Researcher: The target is an F420-dependent NADP oxidoreductase from Actinomycetes, and the site is a patch of helices and loops. The binder is a nanobody.

Target: MVVDATNPINETYSDLAITGTSGAEAVQQAVGAVPVVKAFNTVFASRYAAPTENGQPLQLLLAGDDADARARVAELATSLGFAPLDAGGLRLARSLEEIAFLNITLNATKGWAWQSAFQLVGPTA

Starting binder: QVQLQESGGGLVQAGGSLRLSCAVSGIDISNYFMYWYRQAPGKQRELVAIILPRGMTKYADSAKGRFTISRDNTKNTVYLQMDNLKPEDTAVYYCNAGNEGAQYWGQGTQVTVSS

Here is the predicted structure of the unmutated complex.
């Protein structure tokens, strides 16, 4: 299994490097039958040592076409202290890459401290 | 160990110029957004200038037209050229390196602009 934790952004930081698809879908095409899971890309490294906010685990979004591979990555995310959020098929890797790109862009252009995280608020269980 | 060391601060008369340097060790700045901030006594720290990994720049309104941020990746160093200095530019100036993986601060250099 391959876990794609990357954020493929263009050299001018104006957009993702690939549009109309995703970096993770490109990796899946390149590796063929090996399952690819997009995960860990939406949370900044600064949050990994203590992945909580207001007593709640930070969500860790993941996507992939192989259900067993997604379950294994969710298990890893839980062991690290995250709340895994299984988005389903790898088609949603574009959304995970865009969420990360937005968070990166906000911190980079506003001079924030690289501590922000998106959280889906409301009933999620 | 990552270290950001600012230099080039000092006392200058209004209308004068200074060039600040931020020498970086322990990381390769080519993969970082590089920033200059300043903090005057009794005020909040404020952003002055940003330079992206590939060299595009952004400035606070107070710095536009007078300050120029630049980088030399071969020397692993960032600069702030400050021209037409005003007393309100008096502050401690801080270098910062950041991206989604890490953030680092320098200890700052004092700039004092006399009237």
């Amino acid at each position: 299994m391959v876990v794609d934790a990357t954020n493929p952004i263009n050299e001018t930081y104006s957009d993702l490097a690939i549009t109309g698809t995703s970096g993770a879908e490109a990796v899946q095409q390149a590796v063929g039958a090996v399952p690819v899971v997009k995960a860990f890309n939406t949370v900044f490294a600064s949050r990994y040592a203590a992945p909580t906010e207001n007593g709640q685990p930070l969500q860790l979004l993941l996507a992939g076409d192989d259900a067993d591979a997604r379950a294994r990555v969710a298990e890893l995310a839980t062991s690290l202290g995250f709340a895994p959020l299984d988005a389903g098929g790898l088609r949603l890797a574009r959304s995970l890459e865009e969420i990360a790109f937005l968070n990166i862009t906000l911190n980079a252009t506003k001079g924030w401290a690289w501590q922000s995280a998106f959280q889906l608020v409301g009933p999620t269980a | 160990q990552v270290q950001l060391q600012e230099s080039g601060g000092g006392l200058v008369q209004a209308g004068g110029s200074l060039r600040l340097s931020c020498a970086v060790s322990g990381i390769d700045i080519s993969n970082y957004f590089m920033y200059w901030y300043r903090q005057a006594p009794g005020k909040q720290r404020e952003l002055v200038a940003i330079i992206l990994p590939r060299g595009m720049t952004k400035y606070a309104d107070s710095a536009k037209g007078r300050f120029t941020i630049s980088r030399d990746n071969t020397k692993n160093t960032v600069y702030l050229q400050m021209d037409n200095l005003k007393p309100e530019d008096t502050a401690v100036y801080y270098c910062n390196a950041g991206n989604e993986g890490a953030q680092y601060w320098g200890q700052g250099t004092q700039v004092t602009v006399s009237s």

Modeller: All structures and binding outcomes here are computed, not measured. Numbering runs sequentially along each chain, not by an antibody scheme. Each round edits the parent sequence, the best design so far.

Researcher: Would Leu52 to Phe in CDR2, with Ala102 to Gly in CDR3, make binding worse or better?

Modeller: Better, by prediction, so both enter the parent sequence. Leu52 only grazes target Thr12 and Tyr13, whereas Phe52 packs against Tyr13, plausibly a favorable aromatic pairing. Gly102 brushes target Trp114, where alanine has no steady contact. Binder Glu100 gains a hydrogen bond to target Asn7, while binder Gln103 loses one to target Ala113. Neither edit can take sole credit.

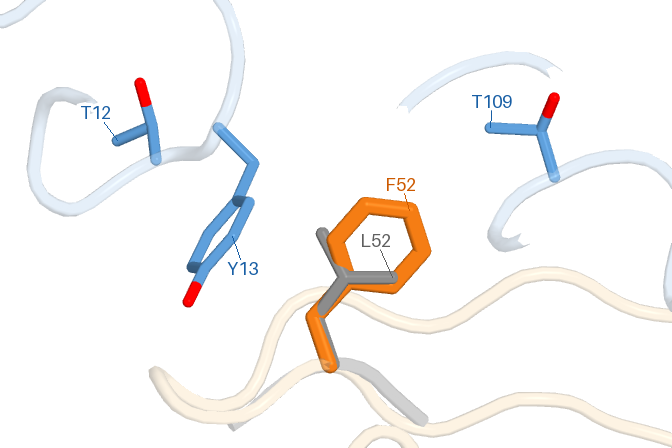
Leu52 to Phe beside target Thr12, Tyr13 and Thr109, with the old side chain gray, the new orange and target residues blue. Dashes in these pictures mark polar contacts in a single prediction; the text goes by what most predictions agree on, which may be fewer bonds.

Researcher: Could Phe33 to Leu in CDR1, with Gly98 to Lys in CDR3, boost affinity?

Modeller: No, predicted binding falls sharply, with no reliable pose. In the parent sequence, Phe33 rests against target Tyr13, Ala108 and Trp114, and Gly98 grazes Trp114. Either edit could disturb that cluster.

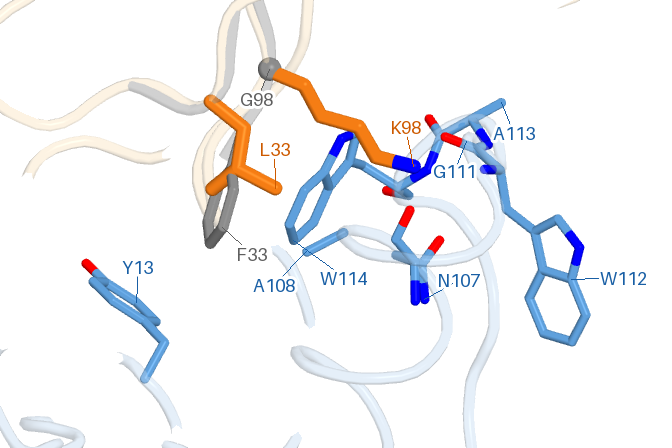
Phe33 to Leu and Gly98 to Lys, overlaid on the parent pose near target Tyr13, Ala108 and Trp114.

Researcher: Does Ile50 to Val with Phe52 to Asp, both in CDR2, enhance binding?

Modeller: No, it greatly reduces predicted binding, and no convincing pose emerges. The parent's Ile50 leans on target Thr109, and its Phe52 on Tyr13. A carboxylate probably replaces that ring poorly, though this round cannot separate the edits.

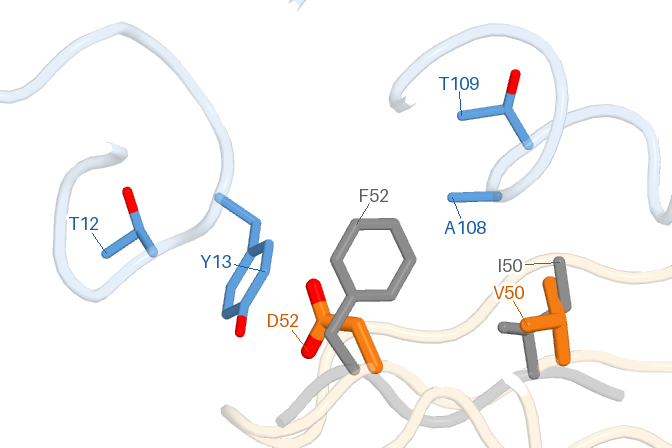
Ile50 to Val and Phe52 to Asp near target Tyr13 and Thr109.

Researcher: Will Phe33 to Gly let the binder engage more strongly?

Modeller: No, far less strongly in the model. Glycine gives up the packing against target Tyr13, Ala108 and Trp114, presumably leaving a hollow that contacts gained elsewhere cannot offset.

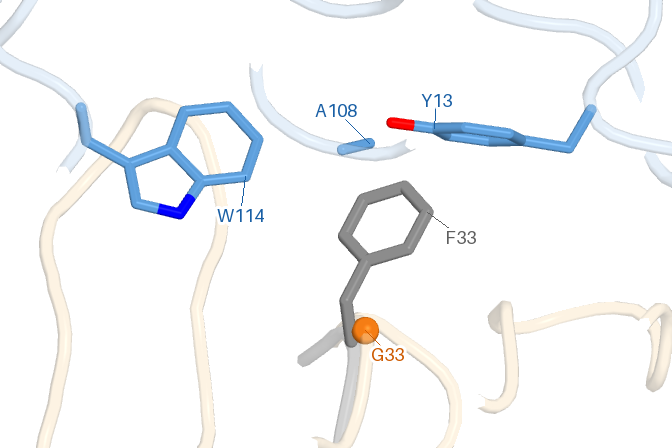
Phe33 to Gly beside target Tyr13, Ala108 and Trp114.

Researcher: Would Gly98 to Lys alone be worse or better?

Modeller: Far worse, by prediction, with no dependable pose. Glycine lies close to target Trp114, so a long, charged side chain may have nowhere to go.

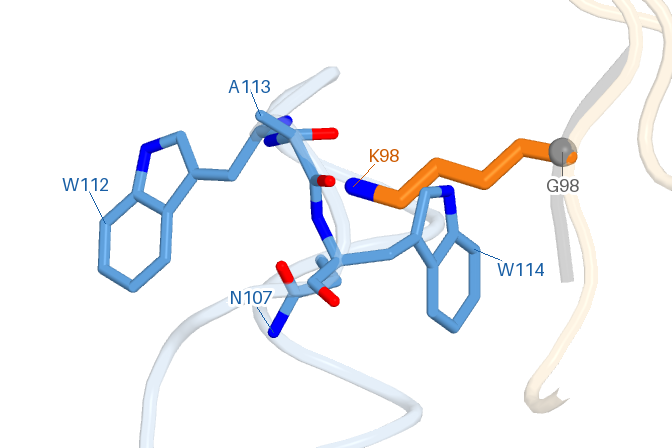
Gly98 to Lys, overlaid on the parent pose near target Asn107 and Trp114.

Researcher: Could Gly98 to Phe boost binding?

Modeller: No, predicted binding drops steeply, and the pose is again uncertain. A ring could in principle stack on target Trp114, so this suggests a shortage of room.

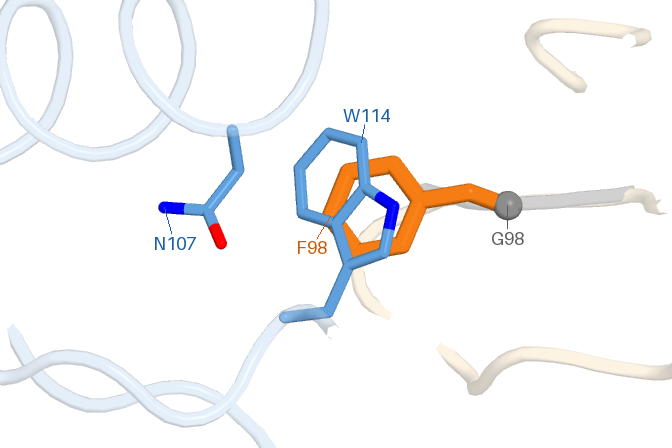
Gly98 to Phe, overlaid on the parent pose near target Asn107 and Trp114.

Researcher: Does Phe33 to Leu with Ile50 to Gly enhance binding?

Modeller: No, modelled binding is much weaker. Leu33 keeps phenylalanine's target partners, while Gly50 loses the packing on target Thr109. Both side chains shrink, perhaps loosening the fit, but their shares are unclear.

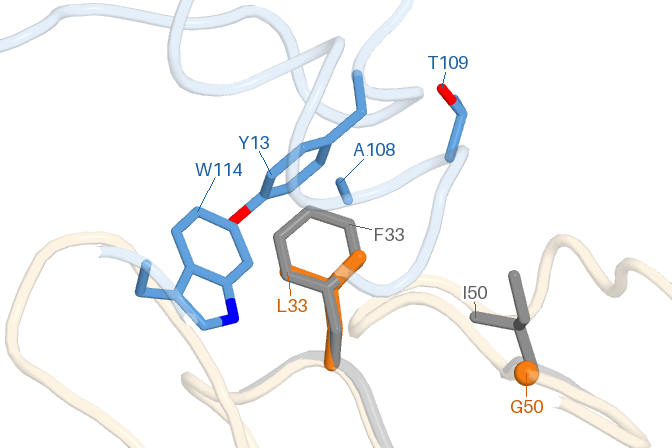
Phe33 to Leu and Ile50 to Gly near target Tyr13, Ala108, Thr109 and Trp114.

Researcher: Will Ile50 to Val alone let it engage more strongly?

Modeller: Yes, more strongly by prediction, and Val50 joins the parent sequence. It leaves target Thr109 and just touches Ala108. Binder Tyr35 gains a hydrogen bond to the target's Asn107 backbone and packing on Gly111, and binder Glu100 gains a backbone hydrogen bond with target Ser46. Trimming a carbon may let the surfaces settle closer. This also points to Asp52 as the problem in the earlier pair.

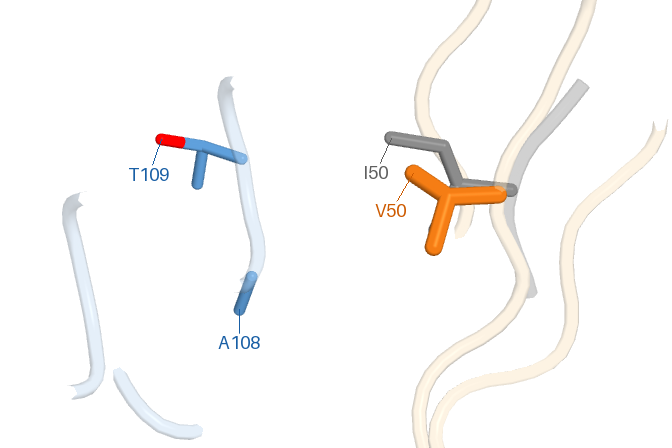
Ile50 to Val beside target Ala108 and Thr109.

Researcher: Would Phe33 to Thr, with Asn99 to Trp in CDR3, be worse or better?

Modeller: Far worse in the prediction, with no trustworthy pose. Threonine removes the ring that meets target Tyr13, Ala108 and Trp114, and tryptophan adds bulk where Asn99 only grazes Trp114. Either might be responsible.

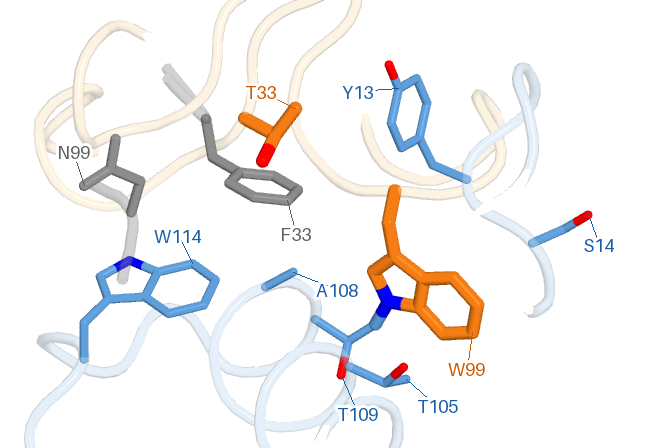
Phe33 to Thr and Asn99 to Trp near target Tyr13, Ala108 and Trp114.

Researcher: Could Asn99 to Pro raise affinity?

Modeller: No, expected affinity falls greatly, and the binder finds no clear placement. Asparagine's contact with target Trp114 is light, so proline may act by distorting the CDR3 backbone.

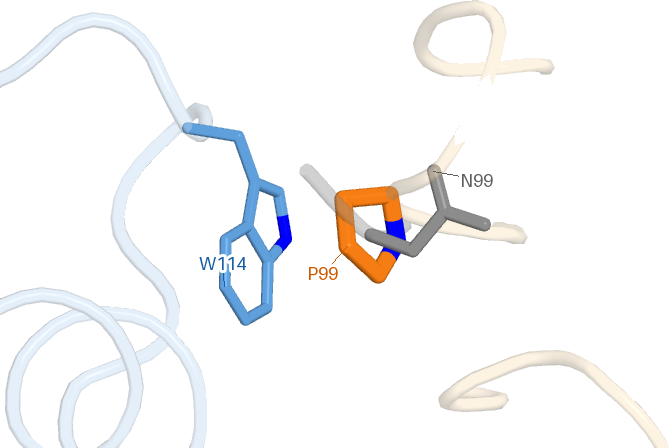
Asn99 to Pro beside target Trp114.

Researcher: Does Tyr35 to Phe in CDR1 enhance binding?

Modeller: No, it reduces predicted binding. Phe35 packs against target Ala108 and Trp114 but lacks the hydroxyl that bonds to the backbone of Asn107 and Ala108. The new packing apparently cannot replace those bonds.

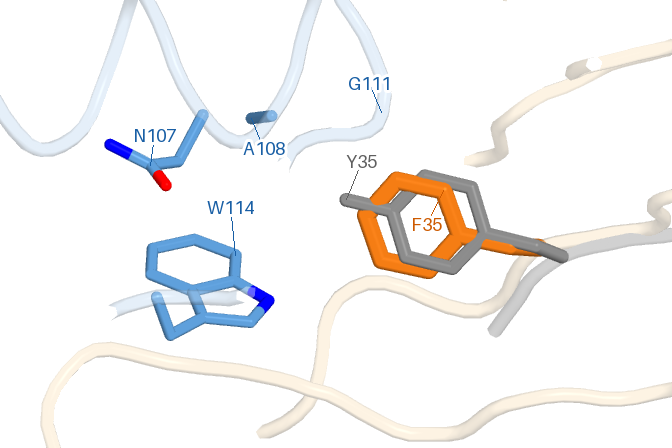
Tyr35 to Phe near target Asn107, Ala108, Gly111 and Trp114.

Researcher: Will Glu100 to Lys in CDR3 give a stronger hold?

Modeller: No, a far weaker one in the model. Lysine retains packing on target Phe44 and Ile104 and the backbone bond with Ala45, but loses the hydrogen bonds to Asn7 and Ser46. The reversed charge may suit this spot poorly.

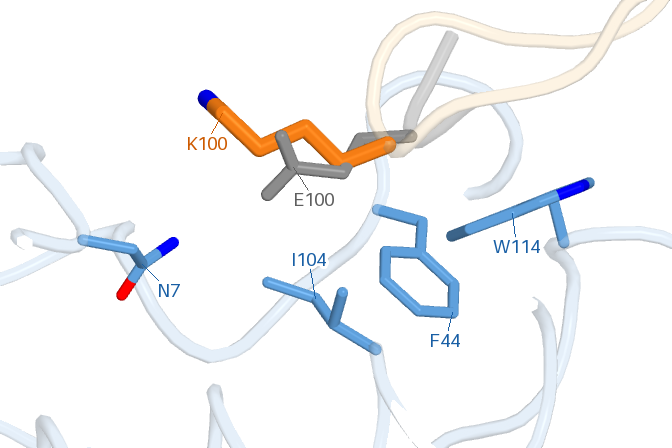
Glu100 to Lys near target Asn7, Phe44 and Ile104.

Researcher: Would the neighboring Gly101 to Gln be worse or better?

Modeller: Worse, as predicted. Glycine skims target Ala45 and Ser46, glutamine only Ala45, and binder Glu100 loses its Ser46 bond and Ile104 packing. Glycine's flexibility may help seat its neighbor.

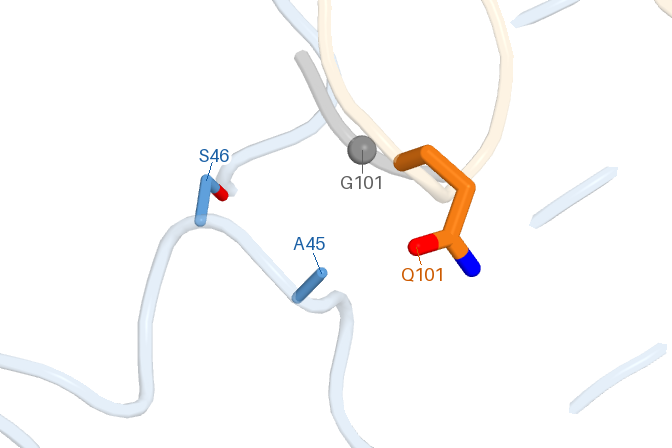
Gly101 to Gln beside target Ala45 and Ser46.

Researcher: Could Met56 to Arg in CDR2, with Asn99 to Ser, boost binding?

Modeller: No, computed binding declines. Arg56 extends methionine's light contact with target Thr12 to Tyr13 and Ser14, and Ser99 still grazes target Trp114. Binder Glu100 loses its Ser46 bond, but the contacts do not show which edit is responsible.

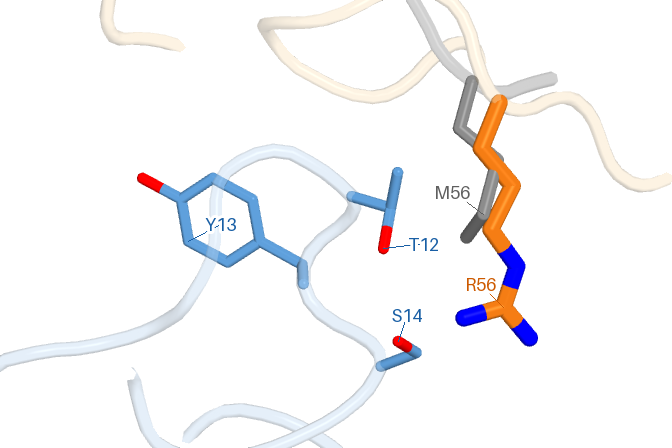
Met56 to Arg beside target Thr12, Tyr13 and Ser14.

Researcher: Does Arg54 to Gln in CDR2 enhance binding?

Modeller: No, predicted binding weakens. Glutamine keeps arginine's packing on target Glu11 and adds Tyr13, but removes a positive charge near that acid, which may matter. Binder Tyr35 also loses its Gly111 packing, and Glu100 its Ser46 bond.

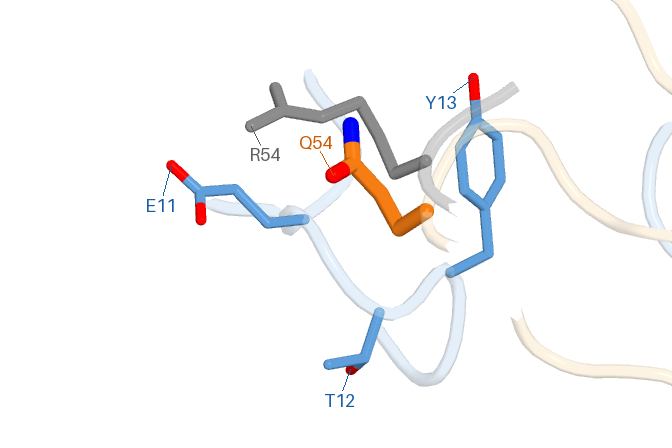
Arg54 to Gln beside target Glu11, Thr12 and Tyr13.

Researcher: Will Val50 to Lys let it engage more strongly?

Modeller: No, far less strongly by prediction. Lysine gains a hydrogen bond to the target's Thr109 backbone, but binder Tyr35 loses its Asn107 bond and Gly111 packing, and binder Lys58 stops packing on Thr109. The long, charged chain probably crowds a space that valine fits.

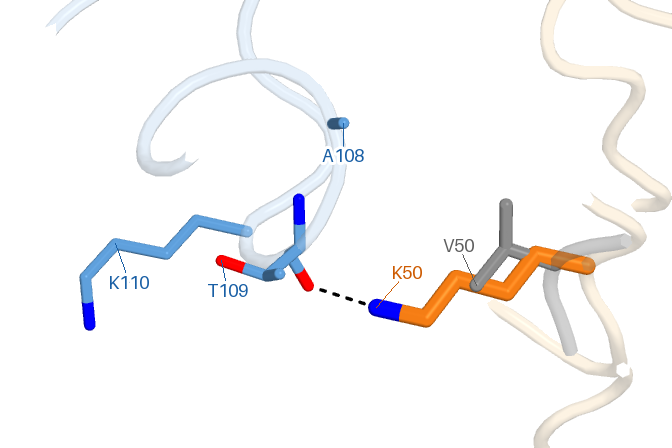
Val50 to Lys beside target Ala108, Thr109 and Lys110.

Researcher: Would Gly98 to Asp make binding worse or better?

Modeller: Far worse in the model, with no credible pose. Acidic, basic and aromatic replacements all fare badly, suggesting that the spot beside target Trp114 needs glycine's smallness or backbone freedom.

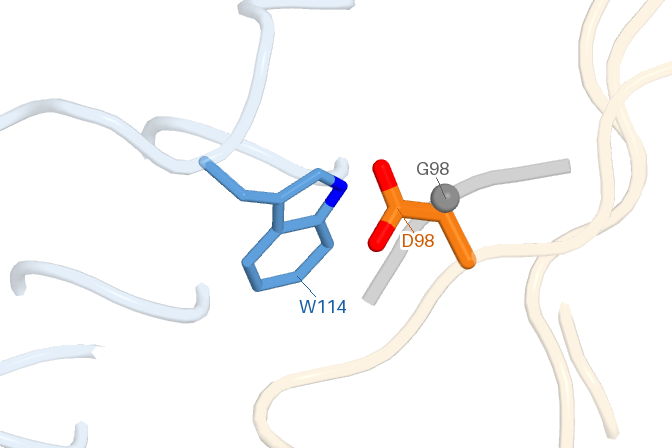
Gly98 to Asp beside target Trp114.

Researcher: Which design is best overall?

Modeller: The one carrying Ile50 to Val, Leu52 to Phe and Ala102 to Gly. It is predicted to bind far better than the start, with moderate confidence in its interface.

Final binder: QVQLQESGGGLVQAGGSLRLSCAVSGIDISNYFMYWYRQAPGKQRELVAVIFPRGMTKYADSAKGRFTISRDNTKNTVYLQMDNLKPEDTAVYYCNAGNEGGQYWGQGTQVTVSS

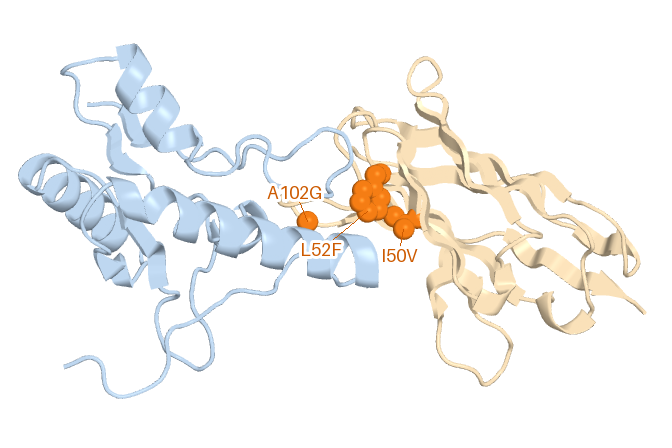
The final complex, with the target pale blue, the binder pale orange and side chains that differ from the start as orange spheres.

Researcher: What does this target want from a binder?

Modeller: The predictions favor an aromatic Phe33 against target Tyr13, Ala108 and Trp114, with binder Phe52 and Pro53 also meeting Tyr13. They favor tyrosines that bond to the target backbone: Tyr35 to Asn107 and Ala108, and the untested framework Tyr37 to Gly111. Binder Glu100 anchors CDR3 at target Asn7, Phe44, Ala45, Ser46 and Ile104, and a positive Arg54 suits target Glu11.

Elsewhere in the binder, they favor a compact, hydrophobic Val50 and glycines at 98 and 101. They argue against stripping the side chain from 33, putting charge at 50 or probably 52, adding a side chain at 98, placing proline at 99, or reversing the charge at 100.